# Shaping a nanobody to a helix-turn-helix domain

How does a binder hold a surface made partly of greasy side chains and partly of bare backbone? This site, on a helix-turn-helix domain-containing protein from Bacteroidota, combines helical leucines and a methionine with glycine-containing loops and an acidic tail. Nonpolar groups favor burial, but polar groups pay for leaving water unless they find new partners.

All structures and binding outcomes here come from computation, not measurement.

Target sequence: MNVELITRDDLEKFKKELFEEIRKHHPHPRRQEHEPRAWLKSFEVRKLLGISAGTLQNLRVNGTLPFKKIGGLMYYKYEDIQKLMEGGDDGE

Starting nanobody: QVQLVESGGALVQPGGSLRLSCAASGFTVSKYNSRWYRQAPGKEREWVAGMLAKVGVTSYEDSVKGRFTISRDDARNTVYLQMNSLKPEDTAVYYCNVPLGGDYWGQGTQVTVSS

Residues are numbered sequentially along each chain, without an antibody numbering scheme.

At the start, the nanobody's Arg35 hydrogen-bonds to the backbone of target Leu48, while its Trp47, Leu52 and Ser59 gather around target Ile51. Toward the target's tail, nanobody Asn33 and Val55 meet Leu84, and nanobody Lys31 forms a salt bridge with Glu92. Each candidate modifies the best design so far and is compared with it.

## 1. What does R35A/G50Q/L52Y/S59G do to the starting design?

The combination is predicted to weaken binding greatly. Ala35, in the framework-facing end of CDR1, cannot supply arginine's hydrogen bond to target Leu48. In CDR2, Gly59 lacks the hydroxyl that bonds to target Ser52 and Thr55, while Gln50 and Tyr52 add bulk near target Gly50 and Ile51. No reliable complex emerges, so the blame cannot be divided.

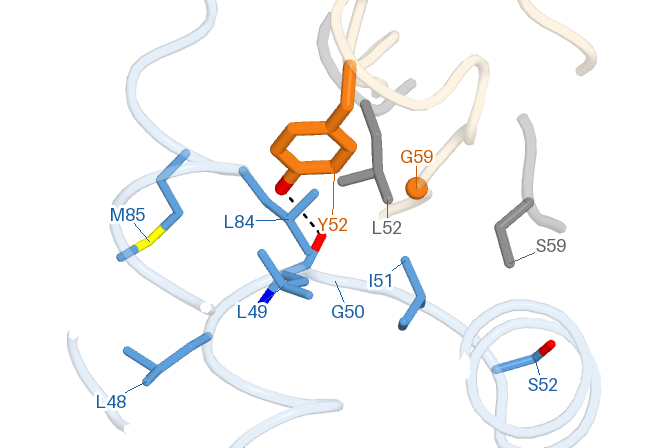
L52Y and S59G near target Leu49, Ile51 and Ser52, with old side chains gray, new ones orange and target residues blue. Dashes in these pictures mark polar contacts in a single prediction; only those that persist from model to model count as bonds in the text.

## 2. How does V55P fare in CDR2?

Predicted binding is much weaker. The nanobody's Val55 rests against target Leu84, whereas the proline candidate finds no dependable placement. Proline is also nonpolar, but it restricts the backbone and removes an amide hydrogen, which may disturb this loop.

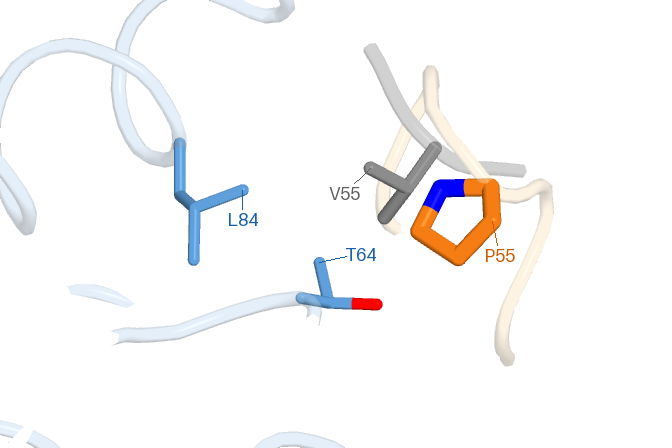
V55P beside target Thr64 and Leu84.

## 3. What follows from Y32K/L52I/K54H/S59H?

These changes are predicted to impair binding severely, leaving the complex unresolved. Originally, nanobody Tyr32 grazes target Gly87 and Lys54 lies against it, while Leu52 and Ser59 both meet target Ile51. Histidine may be too large for serine's hydrogen-bonding niche, and isoleucine branches differently from leucine, but neither effect is isolated.

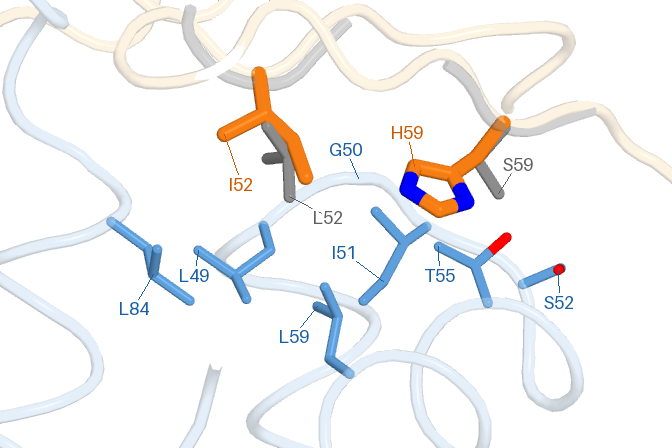
S59H and L52I, overlaid on the earlier complex near target Ile51, Ser52 and Thr55.

## 4. What happens with N33A in CDR1?

A large loss of binding is predicted. The nanobody's Asn33 hydrogen-bonds to the backbone of target Leu84 and leans on Met85. Alanine has neither the amide nor the reach, and the candidate has no convincing docked arrangement. A short polar side chain seems valuable at this helix end.

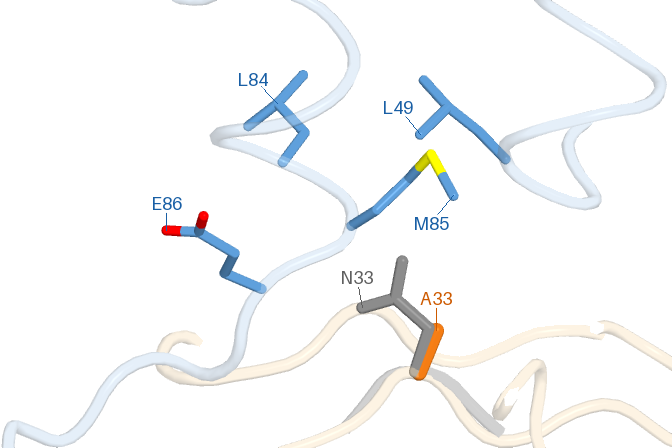
N33A, overlaid on the earlier complex near target Leu84, Met85 and Glu86.

## 5. How does R35V compare?

It is predicted to weaken binding sharply, and the nanobody can no longer be placed with confidence. Its Arg35 reaches the backbone of target Leu48, near the end of a helix, where carbonyl oxygens commonly lack partners. Short, nonpolar valine cannot donate a side-chain hydrogen bond, which plausibly explains the loss.

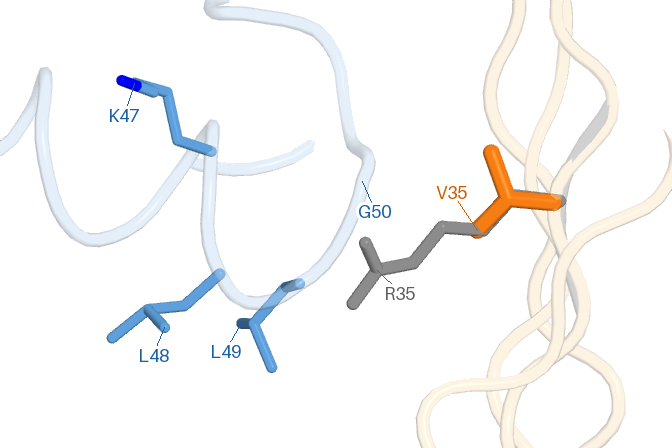
R35V, overlaid on the earlier complex near target Leu48 and Leu49.

## 6. What is the effect of A53V in CDR2?

This change is predicted to strengthen binding. Like alanine, the nanobody's Val53 only brushes target Gly87, but neighboring Lys54 now also lies against target Leu84. The benefit may be indirect, with the branched side chain adjusting the loop. A53V is carried forward.

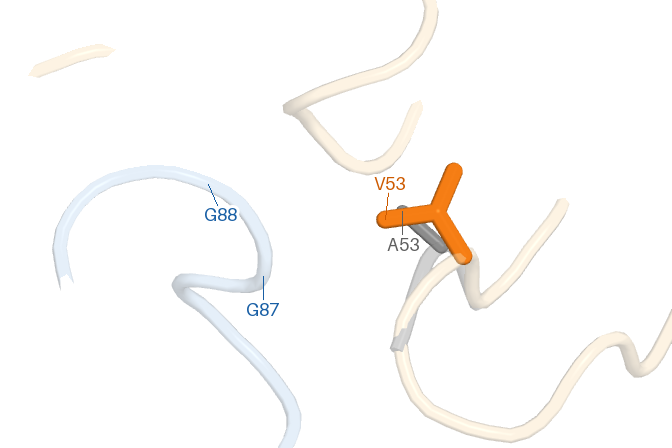
A53V beside target Gly87 and Gly88.

## 7. Where does V55P/T58L/L100I/G102L lead?

It is predicted to impair binding. Nanobody Pro55 keeps valine's contact with target Thr64, Leu58 skims target Thr55 as threonine does, and the CDR3 positions 100 and 102 make no lasting contact before or after. However, nanobody Asn33 loses its contact with target Met85, and Lys54 with target Leu84. Proline is a suspect, given its earlier result, although this time a complex does form in the model.

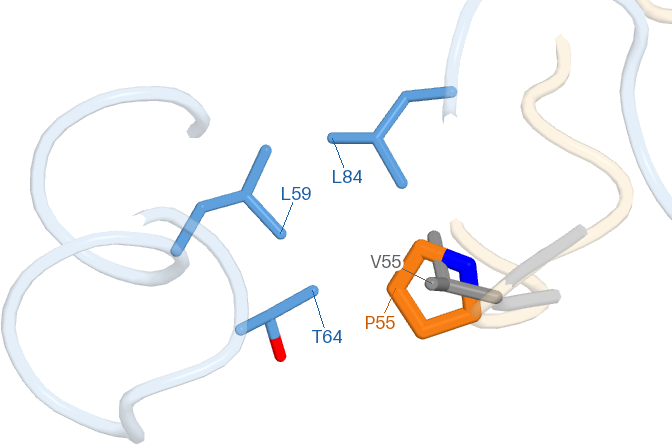
V55P near target Leu59, Thr64 and Leu84.

## 8. What comes of R35K/G50S/T58L/L100R?

Together these are predicted to improve binding. Nanobody Lys35 preserves the hydrogen bond to target Leu48, and Ser50 adds one to the backbone of target Gly50, which the former glycine merely grazes. Leu58 stays marginal at target Thr55, and Arg100 comes just within reach of target Glu86.

Elsewhere, nanobody Asn33 trades its packing on target Met85 for contact and a backbone hydrogen bond with Glu86. Nanobody Val53 settles against target Gly87, while Leu52 leaves target Leu49. Serine's new bond is an attractive explanation, but credit belongs to the set, and all four changes stay.

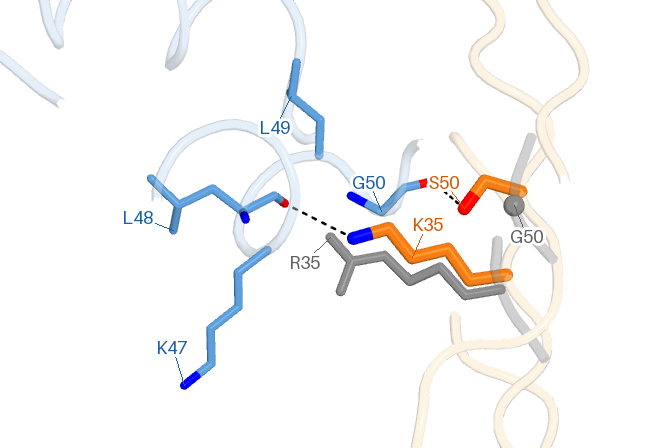
R35K and G50S beside target Leu48, Leu49 and Gly50.

## 9. What does P99L do in CDR3?

Leucine here is predicted to strengthen binding. The nanobody's Pro99 hardly reaches target Met85 and Glu86, whereas Leu99 nestles against both. Its longer hydrocarbon side chain suits methionine and the nonpolar stem of glutamate. This apparently outweighs the loss of nanobody Asn33's contacts with Glu86, and P99L joins the best design so far.

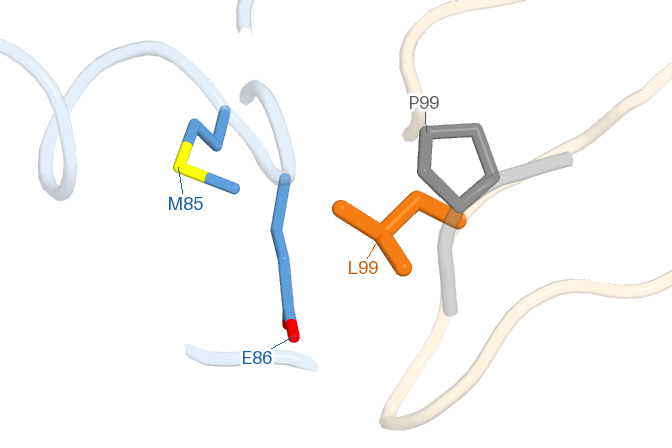
P99L beside target Met85 and Glu86.

## 10. How does the design respond to V53Q?

Predicted binding is essentially unchanged. The nanobody's Val53 lies against target Gly87, while glutamine makes no persistent contact. That particular contact therefore seems dispensable, consistent with an indirect effect of the earlier A53V. Valine stays.

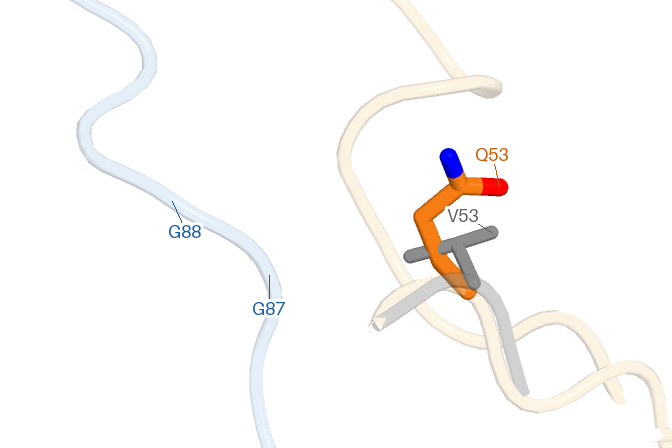
V53Q near target Gly87 and Gly88.

## 11. What about S50L in CDR2?

The change is predicted to impair binding drastically, with no trustworthy complex remaining. Leucine removes the nanobody's hydroxyl bond to the backbone of target Gly50. Because glycine also lacks that hydroxyl yet permits docking, crowding by leucine is probably part of the problem.

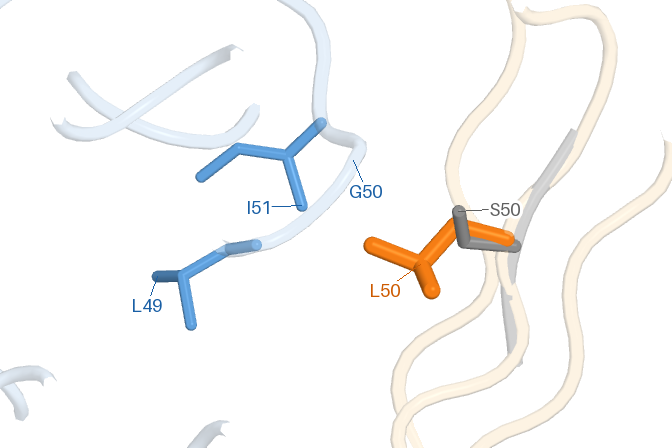
S50L, overlaid on the earlier complex near target Leu49, Gly50 and Ile51.

## 12. How does V29I/K35R/S50G/L99P turn out?

Binding is predicted to weaken. Three of these changes restore starting residues. Nanobody Lys35, which by now bonds to the backbones of target Leu48 and Leu49, gives way to an arginine that bonds only to Leu48. Gly50 gives up the bond to target Gly50, and Pro99 retreats from target Met85 and Glu86. Position 29 makes no stable contact either way. The pattern supports the earlier gains without separating them.

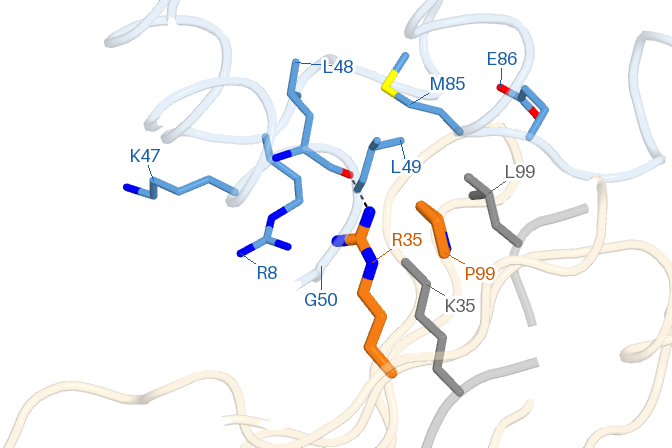
K35R and L99P near target Leu48, Leu49, Met85 and Glu86.

## 13. What results from G26N/K35F/L58R/G101N?

The prediction is a steep drop in binding. Nanobody Phe35 only brushes target Leu49 and Gly50, and its ring cannot replace lysine's hydrogen bonds. Asn101 loses the backbone bond that Gly101 makes to target Glu86, and nanobody Val55 parts from target Leu84. Position 26 remains out of contact and position 58 peripheral, so the lost bonds are the likelier causes.

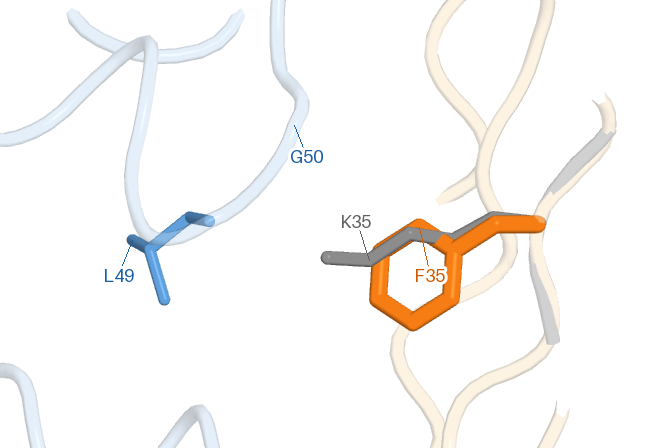
K35F beside target Leu49 and Gly50, with the earlier nanobody overlaid on the new complex.

## 14. What is the effect of K31N in CDR1?

It is predicted to leave binding about the same. Asparagine drops the nanobody's side-chain contact with target Glu92 but retains the backbone-to-backbone hydrogen bond with target Gly88. Here the main chain appears to matter more than the positive charge. Lys31 remains.

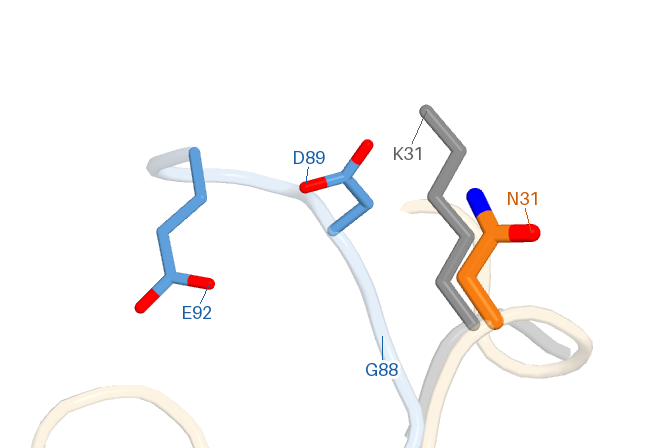
K31N near target Gly88, Asp89 and Glu92.

## 15. How does L52E fare in CDR2?

Glutamate is predicted to weaken binding greatly, and no credible complex is found. The nanobody's Leu52 sits against target Ile51, a pairing of hydrocarbon surfaces. A carboxylate there would probably shed water without gaining a compensating partner.

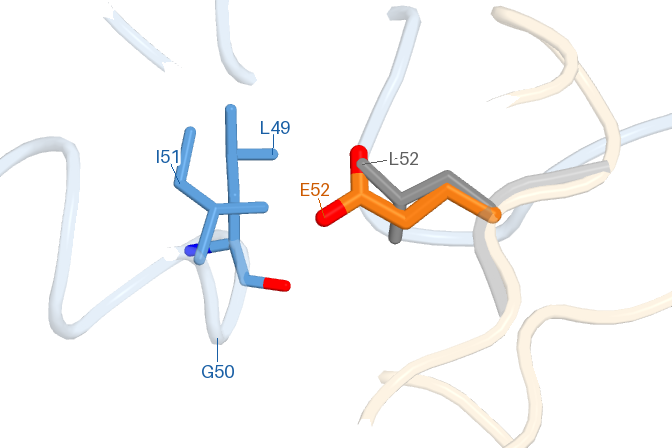
L52E, overlaid on the earlier complex near target Leu49 and Ile51.

## 16. What happens with T28N/Y32F/K35Q/L99M?

This candidate is predicted to impair binding heavily. Nanobody Phe32 lacks the hydroxyl of Tyr32, loses the bond to target Glu92's backbone and only skims Glu86. Neutral Gln35 bonds to target Leu49 but no longer Leu48, and Met99 keeps target Met85 but not Glu86. Position 28 stays uninvolved.

Nanobody Asn33 also loses a backbone bond to target Met85, and Val55 its contact with target Leu84. Several modest substitutions may add up to a large loss.

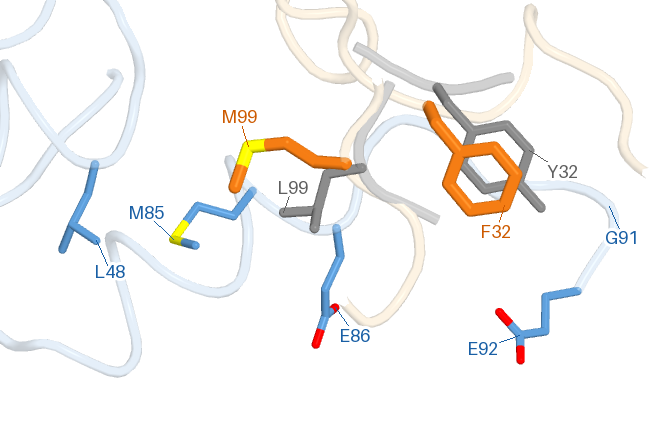
L99M and Y32F near target Met85, Glu86 and Glu92.

## 17. What does R100P do in CDR3?

It is predicted to weaken binding. Neither residue holds a consistent contact with the target in this design, yet nanobody Leu99 loses target Met85 and Val55 loses target Leu84. Proline may reshape CDR3 enough to shift the interface.

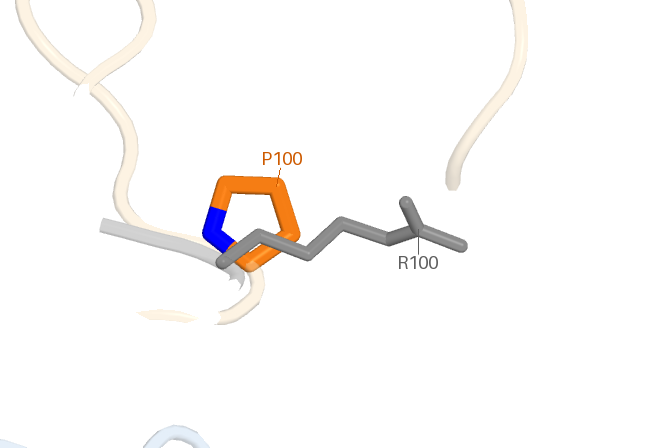
R100P, with the earlier nanobody overlaid on the new complex and no target residue close enough to draw.

## 18. Where does T28N/Y32A/K54N/G101L lead?

Much poorer binding is predicted. Nanobody Asn54 gains hydrogen bonds to the backbones of target Lys83 and Gly87 and still lies against Gly87, but gives up lysine's contact with Leu84. Meanwhile, Ala32 loses the bond to target Glu92, Leu101 loses the bond to target Glu86, and position 28 remains out of contact. New hydrogen bonds evidently need not offset losses elsewhere.

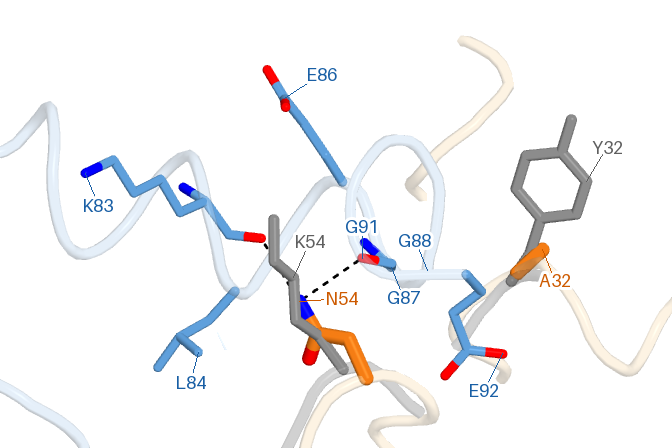
K54N and Y32A near target Lys83, Leu84, Gly87 and Glu92.

## 19. How does K31R compare?

No appreciable change in binding is predicted. The nanobody's Arg31 preserves the positive charge, the backbone bond to target Gly88 and the contact with target Glu92. Lysine is retained.

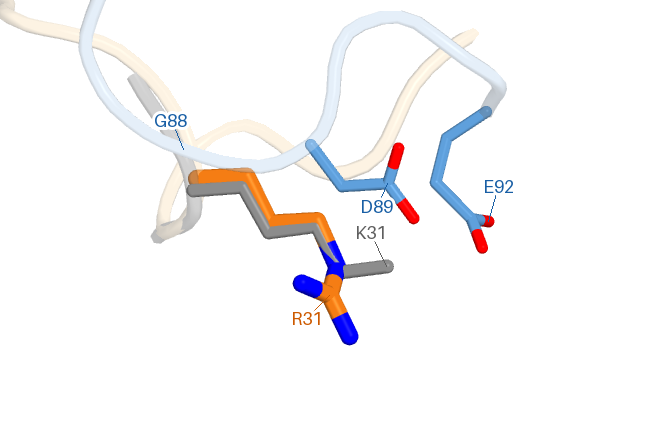
K31R near target Gly88, Asp89 and Glu92.

## What this target wants from a binder

The best design overall is candidate 9, carrying R35K/G50S/A53V/T58L/P99L/L100R. It is predicted to bind far more strongly than the starting nanobody, although its modelled interface is only moderately certain.

Final nanobody: QVQLVESGGALVQPGGSLRLSCAASGFTVSKYNSKWYRQAPGKEREWVASMLVKVGVLSYEDSVKGRFTISRDDARNTVYLQMNSLKPEDTAVYYCNVLRGGDYWGQGTQVTVSS

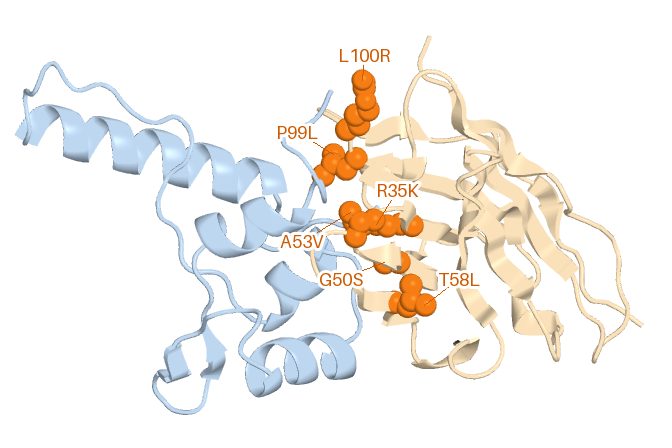
The whole final complex, with the target pale blue, the nanobody pale orange and side chains that differ from the start as orange spheres.

The predictions favor hydrogen-bond partners for the target's exposed backbone. On the nanobody, that means a long, positive Lys35 at target Leu48 and Leu49, a small Ser50 at target Gly50, and Asn33 at target Leu84 and Met85. Nanobody Tyr32, Ser59 and Gly101 also form hydrogen bonds and look worth keeping, though they change only in combinations.

The predictions also favor nonpolar contacts alongside those bonds: nanobody Leu52 and the untested Trp47 against target Ile51, Val55 against target Thr64 and Leu84, and Leu99 against target Met85 and Glu86. Position 31 tolerates asparagine or arginine, and position 53 accepts valine or glutamine.

They disfavor nonpolar residues at nanobody positions 33 and 35, bulk at 50, a negative charge at 52, and proline at 55 or 100.